Side-chain choices in a minibinder for a bacterial acetyltransferase

A tyrosine on a strand, with two prolines nearby, marks this site on a bacterial GNAT family acetyltransferase. Beside it, a helix ends in a run of glycines. The binder is a helical protein of 73 residues. All structures and binding outcomes here are computed, not measured.

Target sequence: MNRPRRSDEQHFLSEPLSPEHRHDDFSCGRTSLDLWLRQHALRAQRAGTARTHVWTVRGSMSVRAYYAVAPTQLNREDGLSRSMSAGYTSVPAYLVARLAVDLELQGRGLGAELLLDALELIVEAAELGGGRLVVVDAIDEMARAFYEHHGFTRIGGSDRLVIKVATVADVLRRSKRL

Starting binder: MSKEKKKKAVKKIKNFFEYLSKDKKFPKALEYKDEIFKKAGGDEEKVIKLLQEFINKNPEYFSAFFKYLNKIR

Here is the predicted structure of the unmutated complex.
């Protein structure tokens, strides 16, 4: 779907997770993310309950990074502003449920590129299927700062952050002008 | 969106509602399909816009549409 991302001289291919991908060597520093990719991602992919994309290098089926997107609903009562809820009691949203980069590749800005890849997929999905918000759950302060840097806003005092799909679409369009 | 891409999108929308009509959780799926297409009056861009408006107001259809698109890939 999306075009490959670059790191140094390396180009990554972004593609839907398939049974041919190898993930047994993937390690991002968080066991839960490593295990989910190994144990659950393909089942979710086949069932259609989550959409997982992986990054590979040309000529290899080894997973170097991945993200997972799933549909969710946010309750206005949980702290959504009027701008975020637009009068809906239950607001349809895309959850970026998982975002992981192999340890060997960390520290190169690839997390930001991976998030942009996920956001591009979400904007494209929203062209047909609607959906108002993108939501993430930050696992720690570092993750929260990362998402806030990219325009996400906390809801309530929680670790949950949101951004409007329309805002993401505008940002992505403006980036292509540069 | 190109004219060809719009035609393909409309076909996916029709197929989505037909798929849902077999699910007892969505007993009005075909009724909503008929309402959307009637309101659009043959305008493919209008079908897409009306679906998006419908889905934004109906969270269970949002989740179902996401699931449907992922399954047919």
């Amino acid at each position: 779907m999306n075009r490959p991302r670059r790191s140094d001289e390396q180009h990554f291919l972004s593609e839907p997770l398939s049974p041919e991908h190898r993930h047994d060597d993937f390690s991002c520093g968080r066991t839960s993310l490593d295990l989910w990719l190994r144990q659950h991602a393909l089942r979710a992919q086949r069932a259609g309950t989550a959409r997982t994309h992986v990054w590979t290098v040309r000529g290899s089926m080894s997973v170097r990074a991945y993200y997972a997107v799933a549909p969710t609903q946010l309750n206005r009562e949980d702290g959504l502003s009027r701008s975020m809820s637009a009068g809906y009691t239950s607001v349809p949203a895309y959850l970026v449920a998982r975002l992981a980069v192999d340890l060997e590749l960390q520290g190169r800005g690839l997390g930001a590129e991976l998030l942009l890849d996920a956001l591009e997929l979400i904007v494209e999905a929203a062209e047909l299927g609607g959906g108002r918000l993108v939501v993430v759950d930050a696992i720690d302060e570092m993750a929260r700062a990362f998402y806030e840097h990219h325009g996400f806003t906390r809801i309530g005092g929680s670790d949950r952050l949101v951004i409007k799909v329309a805002t993401v679409a505008d940002v992505l369009r403006r980036s292509k002008r540069l | 969106m190109s004219k060809e891409k719009k035609k393909k999108a409309v076909k996916k929308i029709k197929n989505f509602f037909e798929y849902l009509s077999k699910d007892k959780k969505f007993p009005k799926a075909l009724e909503y399909k008929d309402e959307i297409f009637k309101k659009a009056g043959g305008d493919e861009e209008k079908v897409i816009k009306l679906l998006q408006e419908f889905i934004n107001k109906n969270p269970e259809y949002f989740s179902a549409f996401f699931k449907y698109l992922n399954k047919i890939r």

Each mutant is made from the running best, initially the starting binder, and compared with it. Only substitutions that improve the prediction carry forward.

Suppose someone changes binder Phe62 to Met. Is that an upgrade for binding? Prediction: No, a large downgrade. Phe62, in helix 4, rests against target Pro71, Pro92, Ala93, Tyr94 and Gly131. With Met, the binder cannot be placed reliably, suggesting that a flexible chain is a poor stand-in for the flat ring.

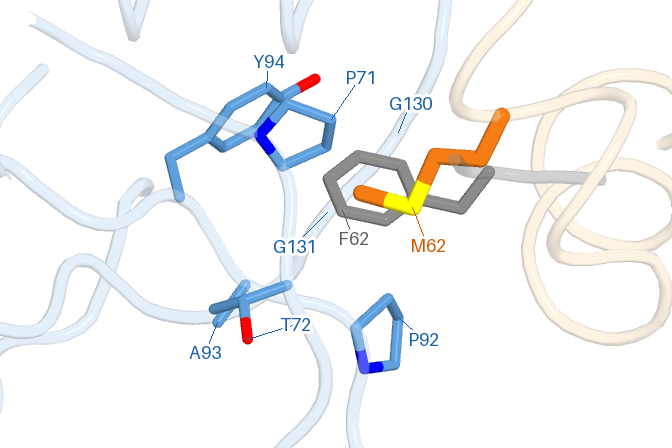
Phe62 to Met, with the old side chain gray, the new one orange, and target residues including Pro71, Pro92 and Tyr94 blue. Only one of the repeated predictions is pictured each time, with dashes for its possible hydrogen bonds; only those that persist from model to model count as bonds in the text.

Say we engineer Pro59 to Leu into the binder. Gain, loss, or no real change? Prediction: Gain. In helix 4, Pro59 touches only target Gln73, whereas Leu also reaches Ser90, Val91 and Pro92. Covering more of these strands with a nonpolar chain probably helps. Leu59 carries forward.

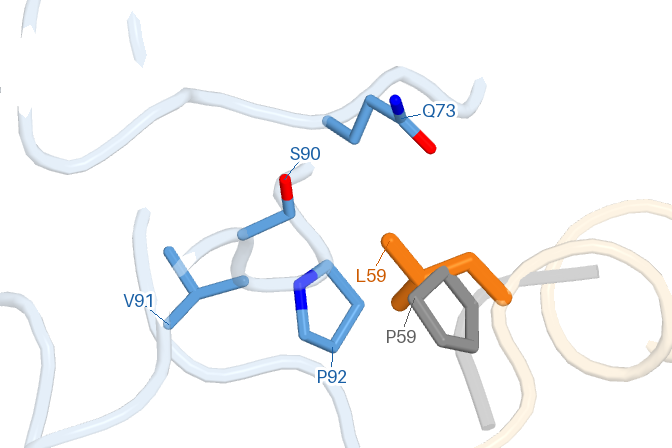
Pro59 to Leu, with target Gln73, Ser90, Val91 and Pro92.

Is the binder's Asn56 to Asp mutant worth pursuing? Prediction: No, it binds worse. Both residues, in helix 3, only graze target Pro92 and Gly131. In the starting model, however, Asn56 hydrogen-bonds to the Gly131 backbone, so the inability of an Asp side chain to donate such a bond may matter.

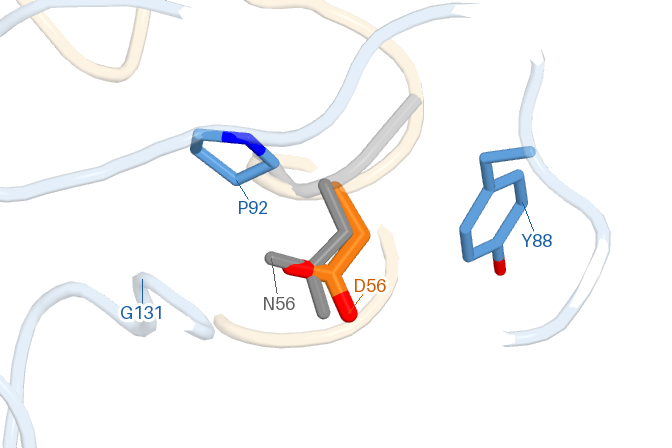
Asn56 to Asp, with target Tyr88, Pro92 and Gly131.

Does changing its Ser63 to Tyr make this a weaker binder? Prediction: Not weaker; stronger, in fact. Ser63, in helix 4, meets only target Pro71. Tyr keeps that contact, adds Thr72 and hydrogen-bonds to Gln73, so a long ring with a polar tip seems to suit this strand. Tyr63 is kept.

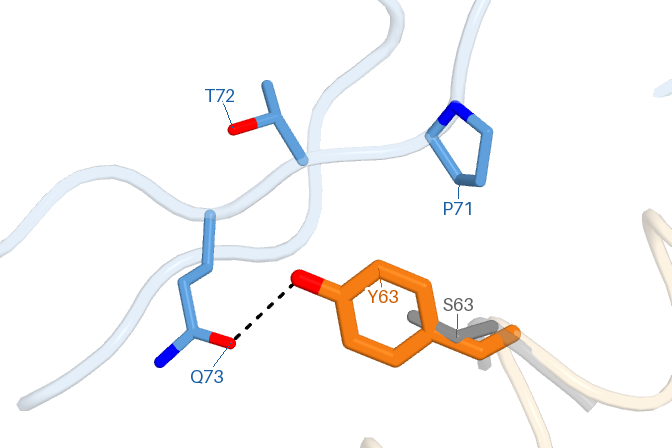
Ser63 to Tyr, with target Pro71, Thr72 and Gln73.

Is binder Phe62 to Ser an improvement over the running best? Prediction: No, a long step backward. The ring's broad contact around target Pro92 and Tyr94 disappears, leaving a faint touch on Pro71. The binder shifts and its hydrogen bonds to the target backbone rearrange, suggesting that Phe62 anchors the interface.

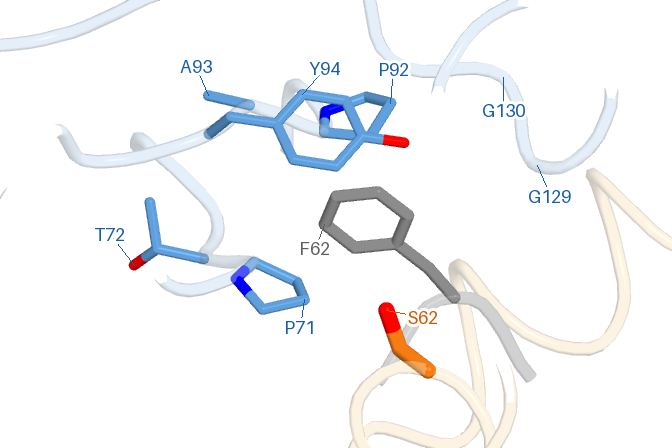
Phe62 to Ser, with target Pro71, Pro92 and Tyr94.

Suppose someone changes binder Leu69 to Met and Asn70 to Met. Is that an upgrade? Prediction: No, more of a wash. Late in helix 4, position 69 loses target Ala125. Position 70 keeps Arg51 but gives up Gly48 and a hydrogen bond to the Gln45 backbone. These contacts may count for little, though the pairing could hide opposing effects.

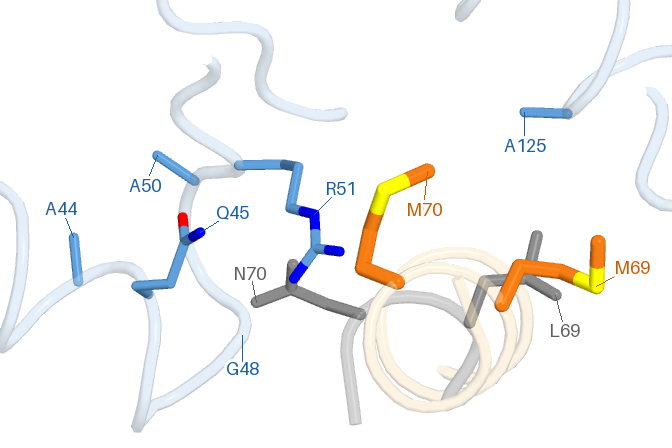
Leu69 to Met and Asn70 to Met, with target Gln45, Arg51 and Ala125.

Say we engineer Lys12 to Ile into the binder. Gain, loss, or no real change? Prediction: Gain. Lys12, in helix 1, hardly reaches target Leu128, while Ile settles against it. A nonpolar partner plausibly suits that leucine better, even though binder Ala9 and Ile48 lose contact with it. Ile12 carries forward.

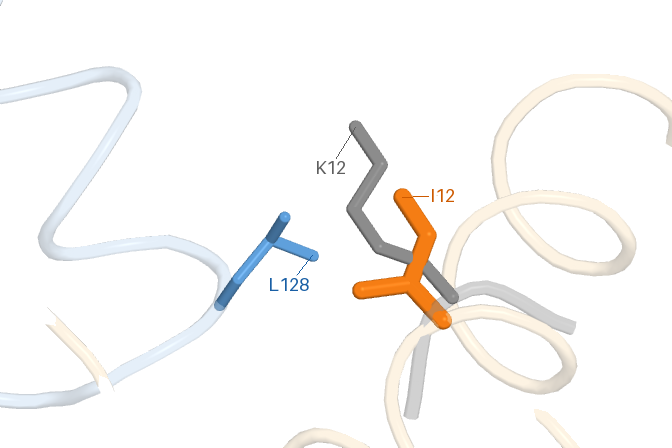
Lys12 to Ile, with target Leu128.

Is the binder's Phe66 to Asn mutant worth pursuing? Prediction: No, it binds worse. One helical turn from binder Phe62, this ring covers target Ala50, Arg51, Val69, Ala70, Pro71 and Tyr94. Asn retains only Pro71 and is probably too small and polar for this mostly nonpolar patch.

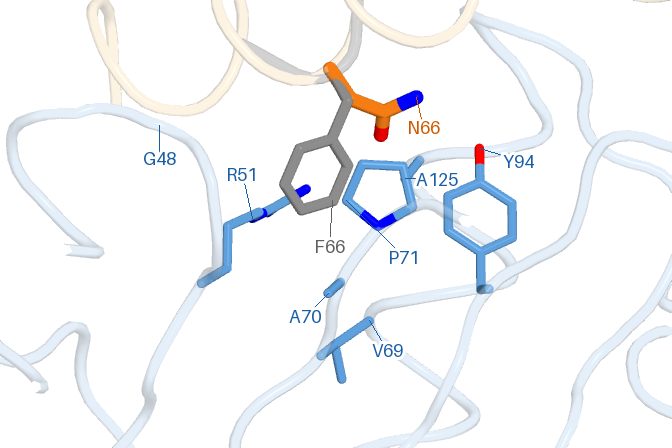
Phe66 to Asn, with target Arg51, Val69, Pro71 and Tyr94.

Does changing its Tyr63 to Ala make this a weaker binder? Prediction: Yes, a weaker binder. Ala keeps target Pro71 but loses Thr72 and the hydrogen bond to Gln73. Like the earlier Ser, it appears too short to reach along the strand.

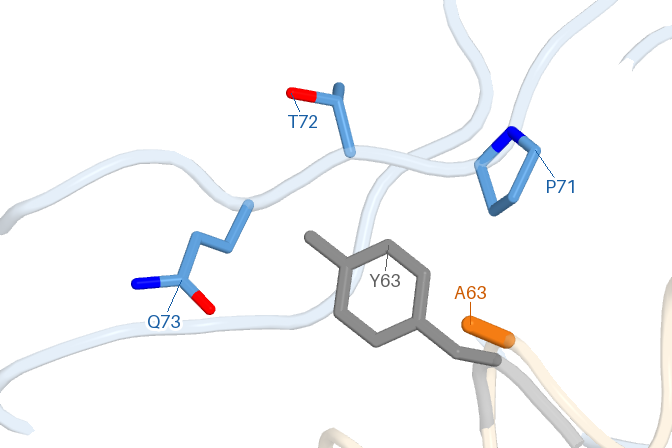
Tyr63 to Ala, with target Pro71, Thr72 and Gln73.

Is binder Lys67 to Trp an improvement over the running best? Prediction: No, a large step backward. Either residue lies against target Gly48 from helix 4, and the mutant even gains a salt bridge between binder Lys5 and target Glu127. The contacts do not explain the drop.

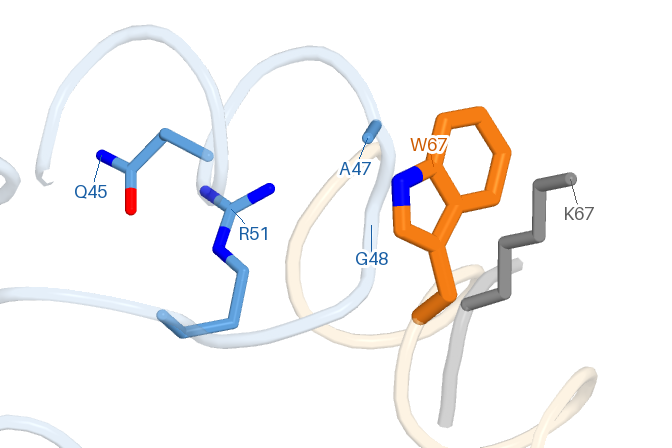
Lys67 to Trp, with target Gln45, Ala47, Gly48 and Arg51.

Suppose someone changes binder Tyr32 to Phe. Is that an upgrade? Prediction: No, a wash. Neither ring makes lasting contact with the target from helix 2, which is probably why the hydroxyl is dispensable.

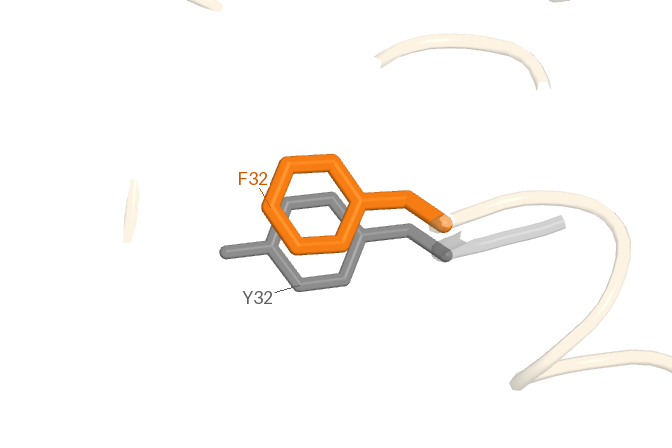
Tyr32 to Phe, with no target residue near enough to draw.

Say we engineer both Phe66 to Asn and Lys67 to Arg into the binder. Gain, loss, or no real change? Prediction: Loss. Position 66 again keeps only target Pro71, while Arg touches Gly48 as Lys does. Since Asn66 also fares worse alone, the missing ring is the likely cause.

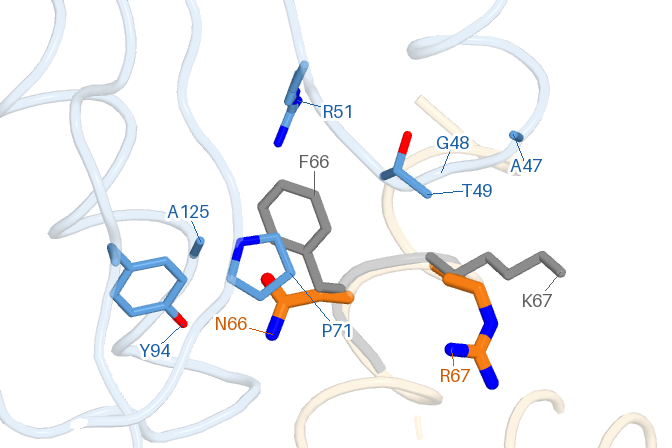
Phe66 to Asn and Lys67 to Arg, with target Gly48, Arg51, Pro71 and Tyr94.

Is the binder's Asn15 to Asp mutant worth pursuing? Prediction: Not for binding; it is about unchanged. Neither residue steadily touches the target from helix 1, so the added negative charge seems to have little to act on.

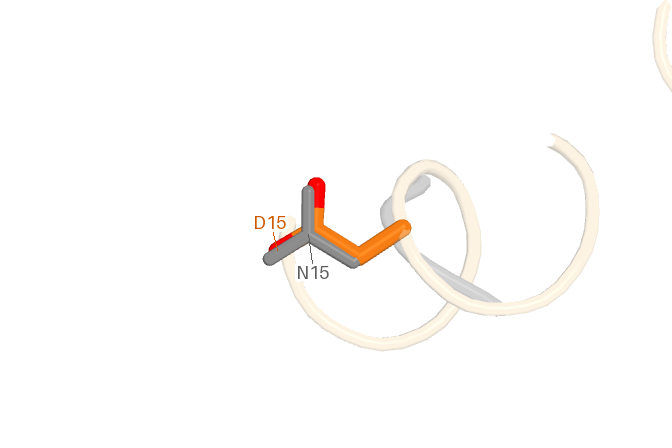
Asn15 to Asp, with no target residue close enough to show.

Does changing its Ile48 to Arg make this a weaker binder? Prediction: Not weaker, just about equivalent. Ile48, in helix 3, brushes target Glu127, and Arg hydrogen-bonds to that residue's backbone. The cost of holding a long, charged chain still may offset the new bond.

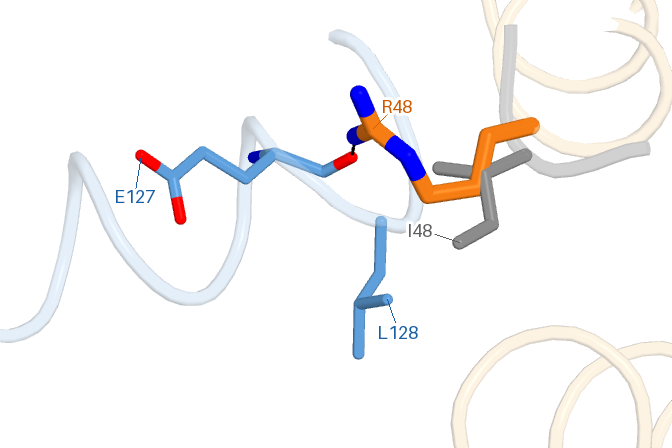
Ile48 to Arg, with target Glu127 and Leu128.

Is binder Phe65 to Thr an improvement over the running best? Prediction: No, it is on par. In helix 4, Thr keeps target Gly129 but loses Leu128, which binder Leu69 now contacts, perhaps in compensation. This ring seems less important than those at 62 and 66.

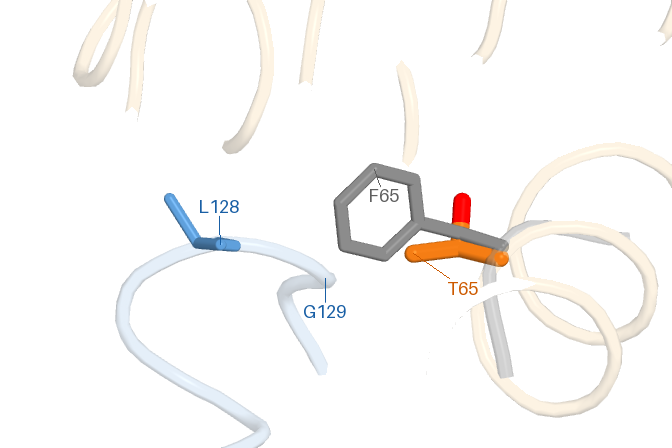
Phe65 to Thr, with target Leu128 and Gly129.

Suppose someone changes binder Met1 to Arg. Is that an upgrade? Prediction: No, more of a wash. Met1 leans on target Glu127, while Arg scarcely meets it despite their opposite charges. The chain's end may be too mobile to hold a salt bridge.

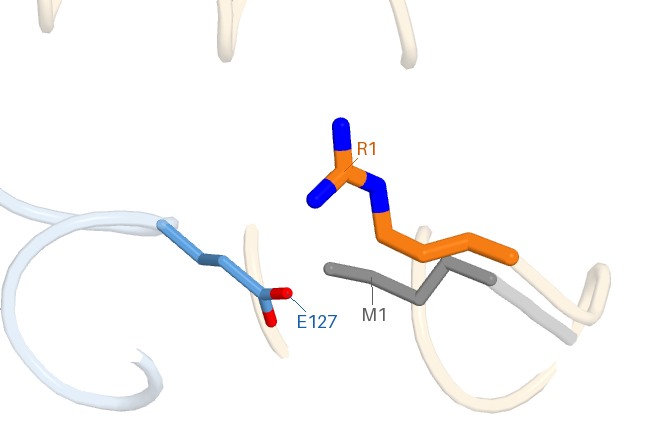
Met1 to Arg, with target Glu127.

Say we engineer Gln52 to Asn and Ile55 to Asn into the binder. Gain, loss, or no real change? Prediction: Gain. In helix 3, position 52 keeps its hydrogen bond to the backbone of target Ala126 but loses the one to Glu127 and its contact with Gly130. Position 55 stays against Gly129 and adds a hydrogen bond to its backbone. Short amides may suit the exposed backbone at this target helix's end, but neither substitution can be credited alone. Both are kept.

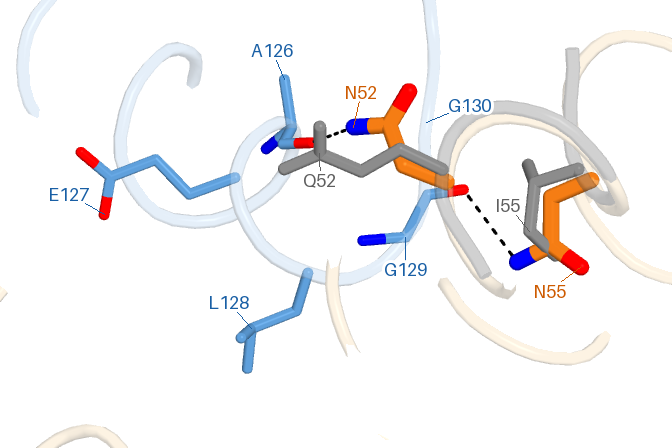
Gln52 to Asn and Ile55 to Asn, with target Ala126 through Gly130.

Is the binder's Asn70 to Ser mutant worth pursuing? Prediction: Not for binding; it is essentially unchanged. Asn70 touches and hydrogen-bonds to target Arg51, whereas Ser only skims Arg51 and Gly48. The bond may be dispensable, or contacts gained elsewhere may make up for it.

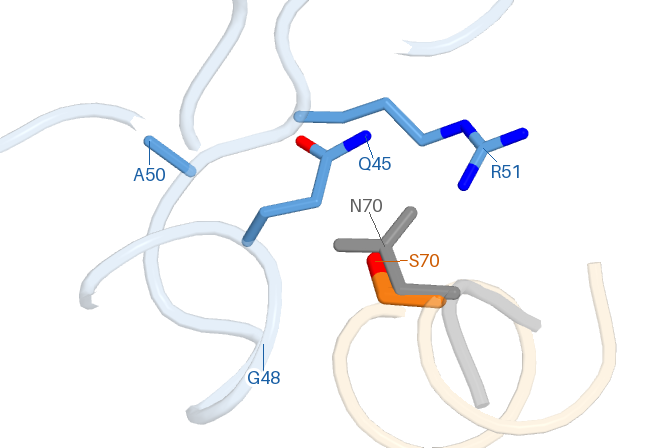
Asn70 to Ser, with target Gln45, Gly48, Ala50 and Arg51.

The best design overall combines Lys12 to Ile, Gln52 to Asn, Ile55 to Asn, Pro59 to Leu and Ser63 to Tyr. It is predicted to bind far better than the start, and its interface is modelled with confidence.

Final binder: MSKEKKKKAVKIIKNFFEYLSKDKKFPKALEYKDEIFKKAGGDEEKVIKLLNEFNNKNLEYFYAFFKYLNKIR

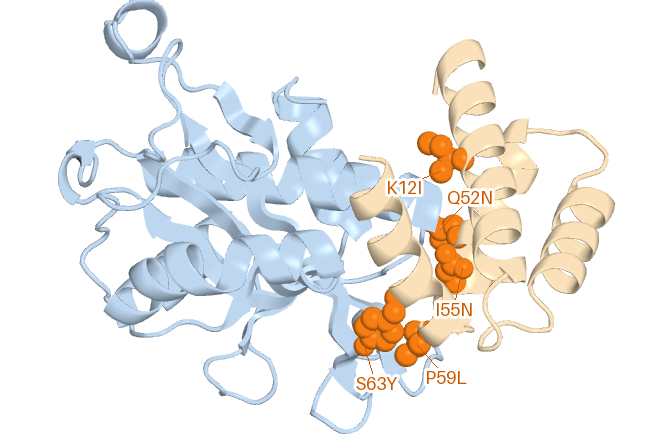
The final complex, with the target pale blue, the binder pale orange and side chains that differ from the start as orange spheres.

Against this target, the predictions favor a binder whose helix 4 carries the interface: Phe62 and Phe66 around target Pro71 and Tyr94, Tyr63 reaching Gln73, and Leu59 against Gln73 and Pro92. They also favor nonpolar Ile at binder position 12, and neutral amides at 52, 55 and 56 that hydrogen-bond to the target backbone between Ala126 and Gly131. Binder positions 1, 15, 32, 48, 65, 69 and 70 tolerate the substitutions tried, without gain. The predictions argue against giving up the rings at 63, 66 and especially 62, and against placing Asp at 56 or Trp at 67.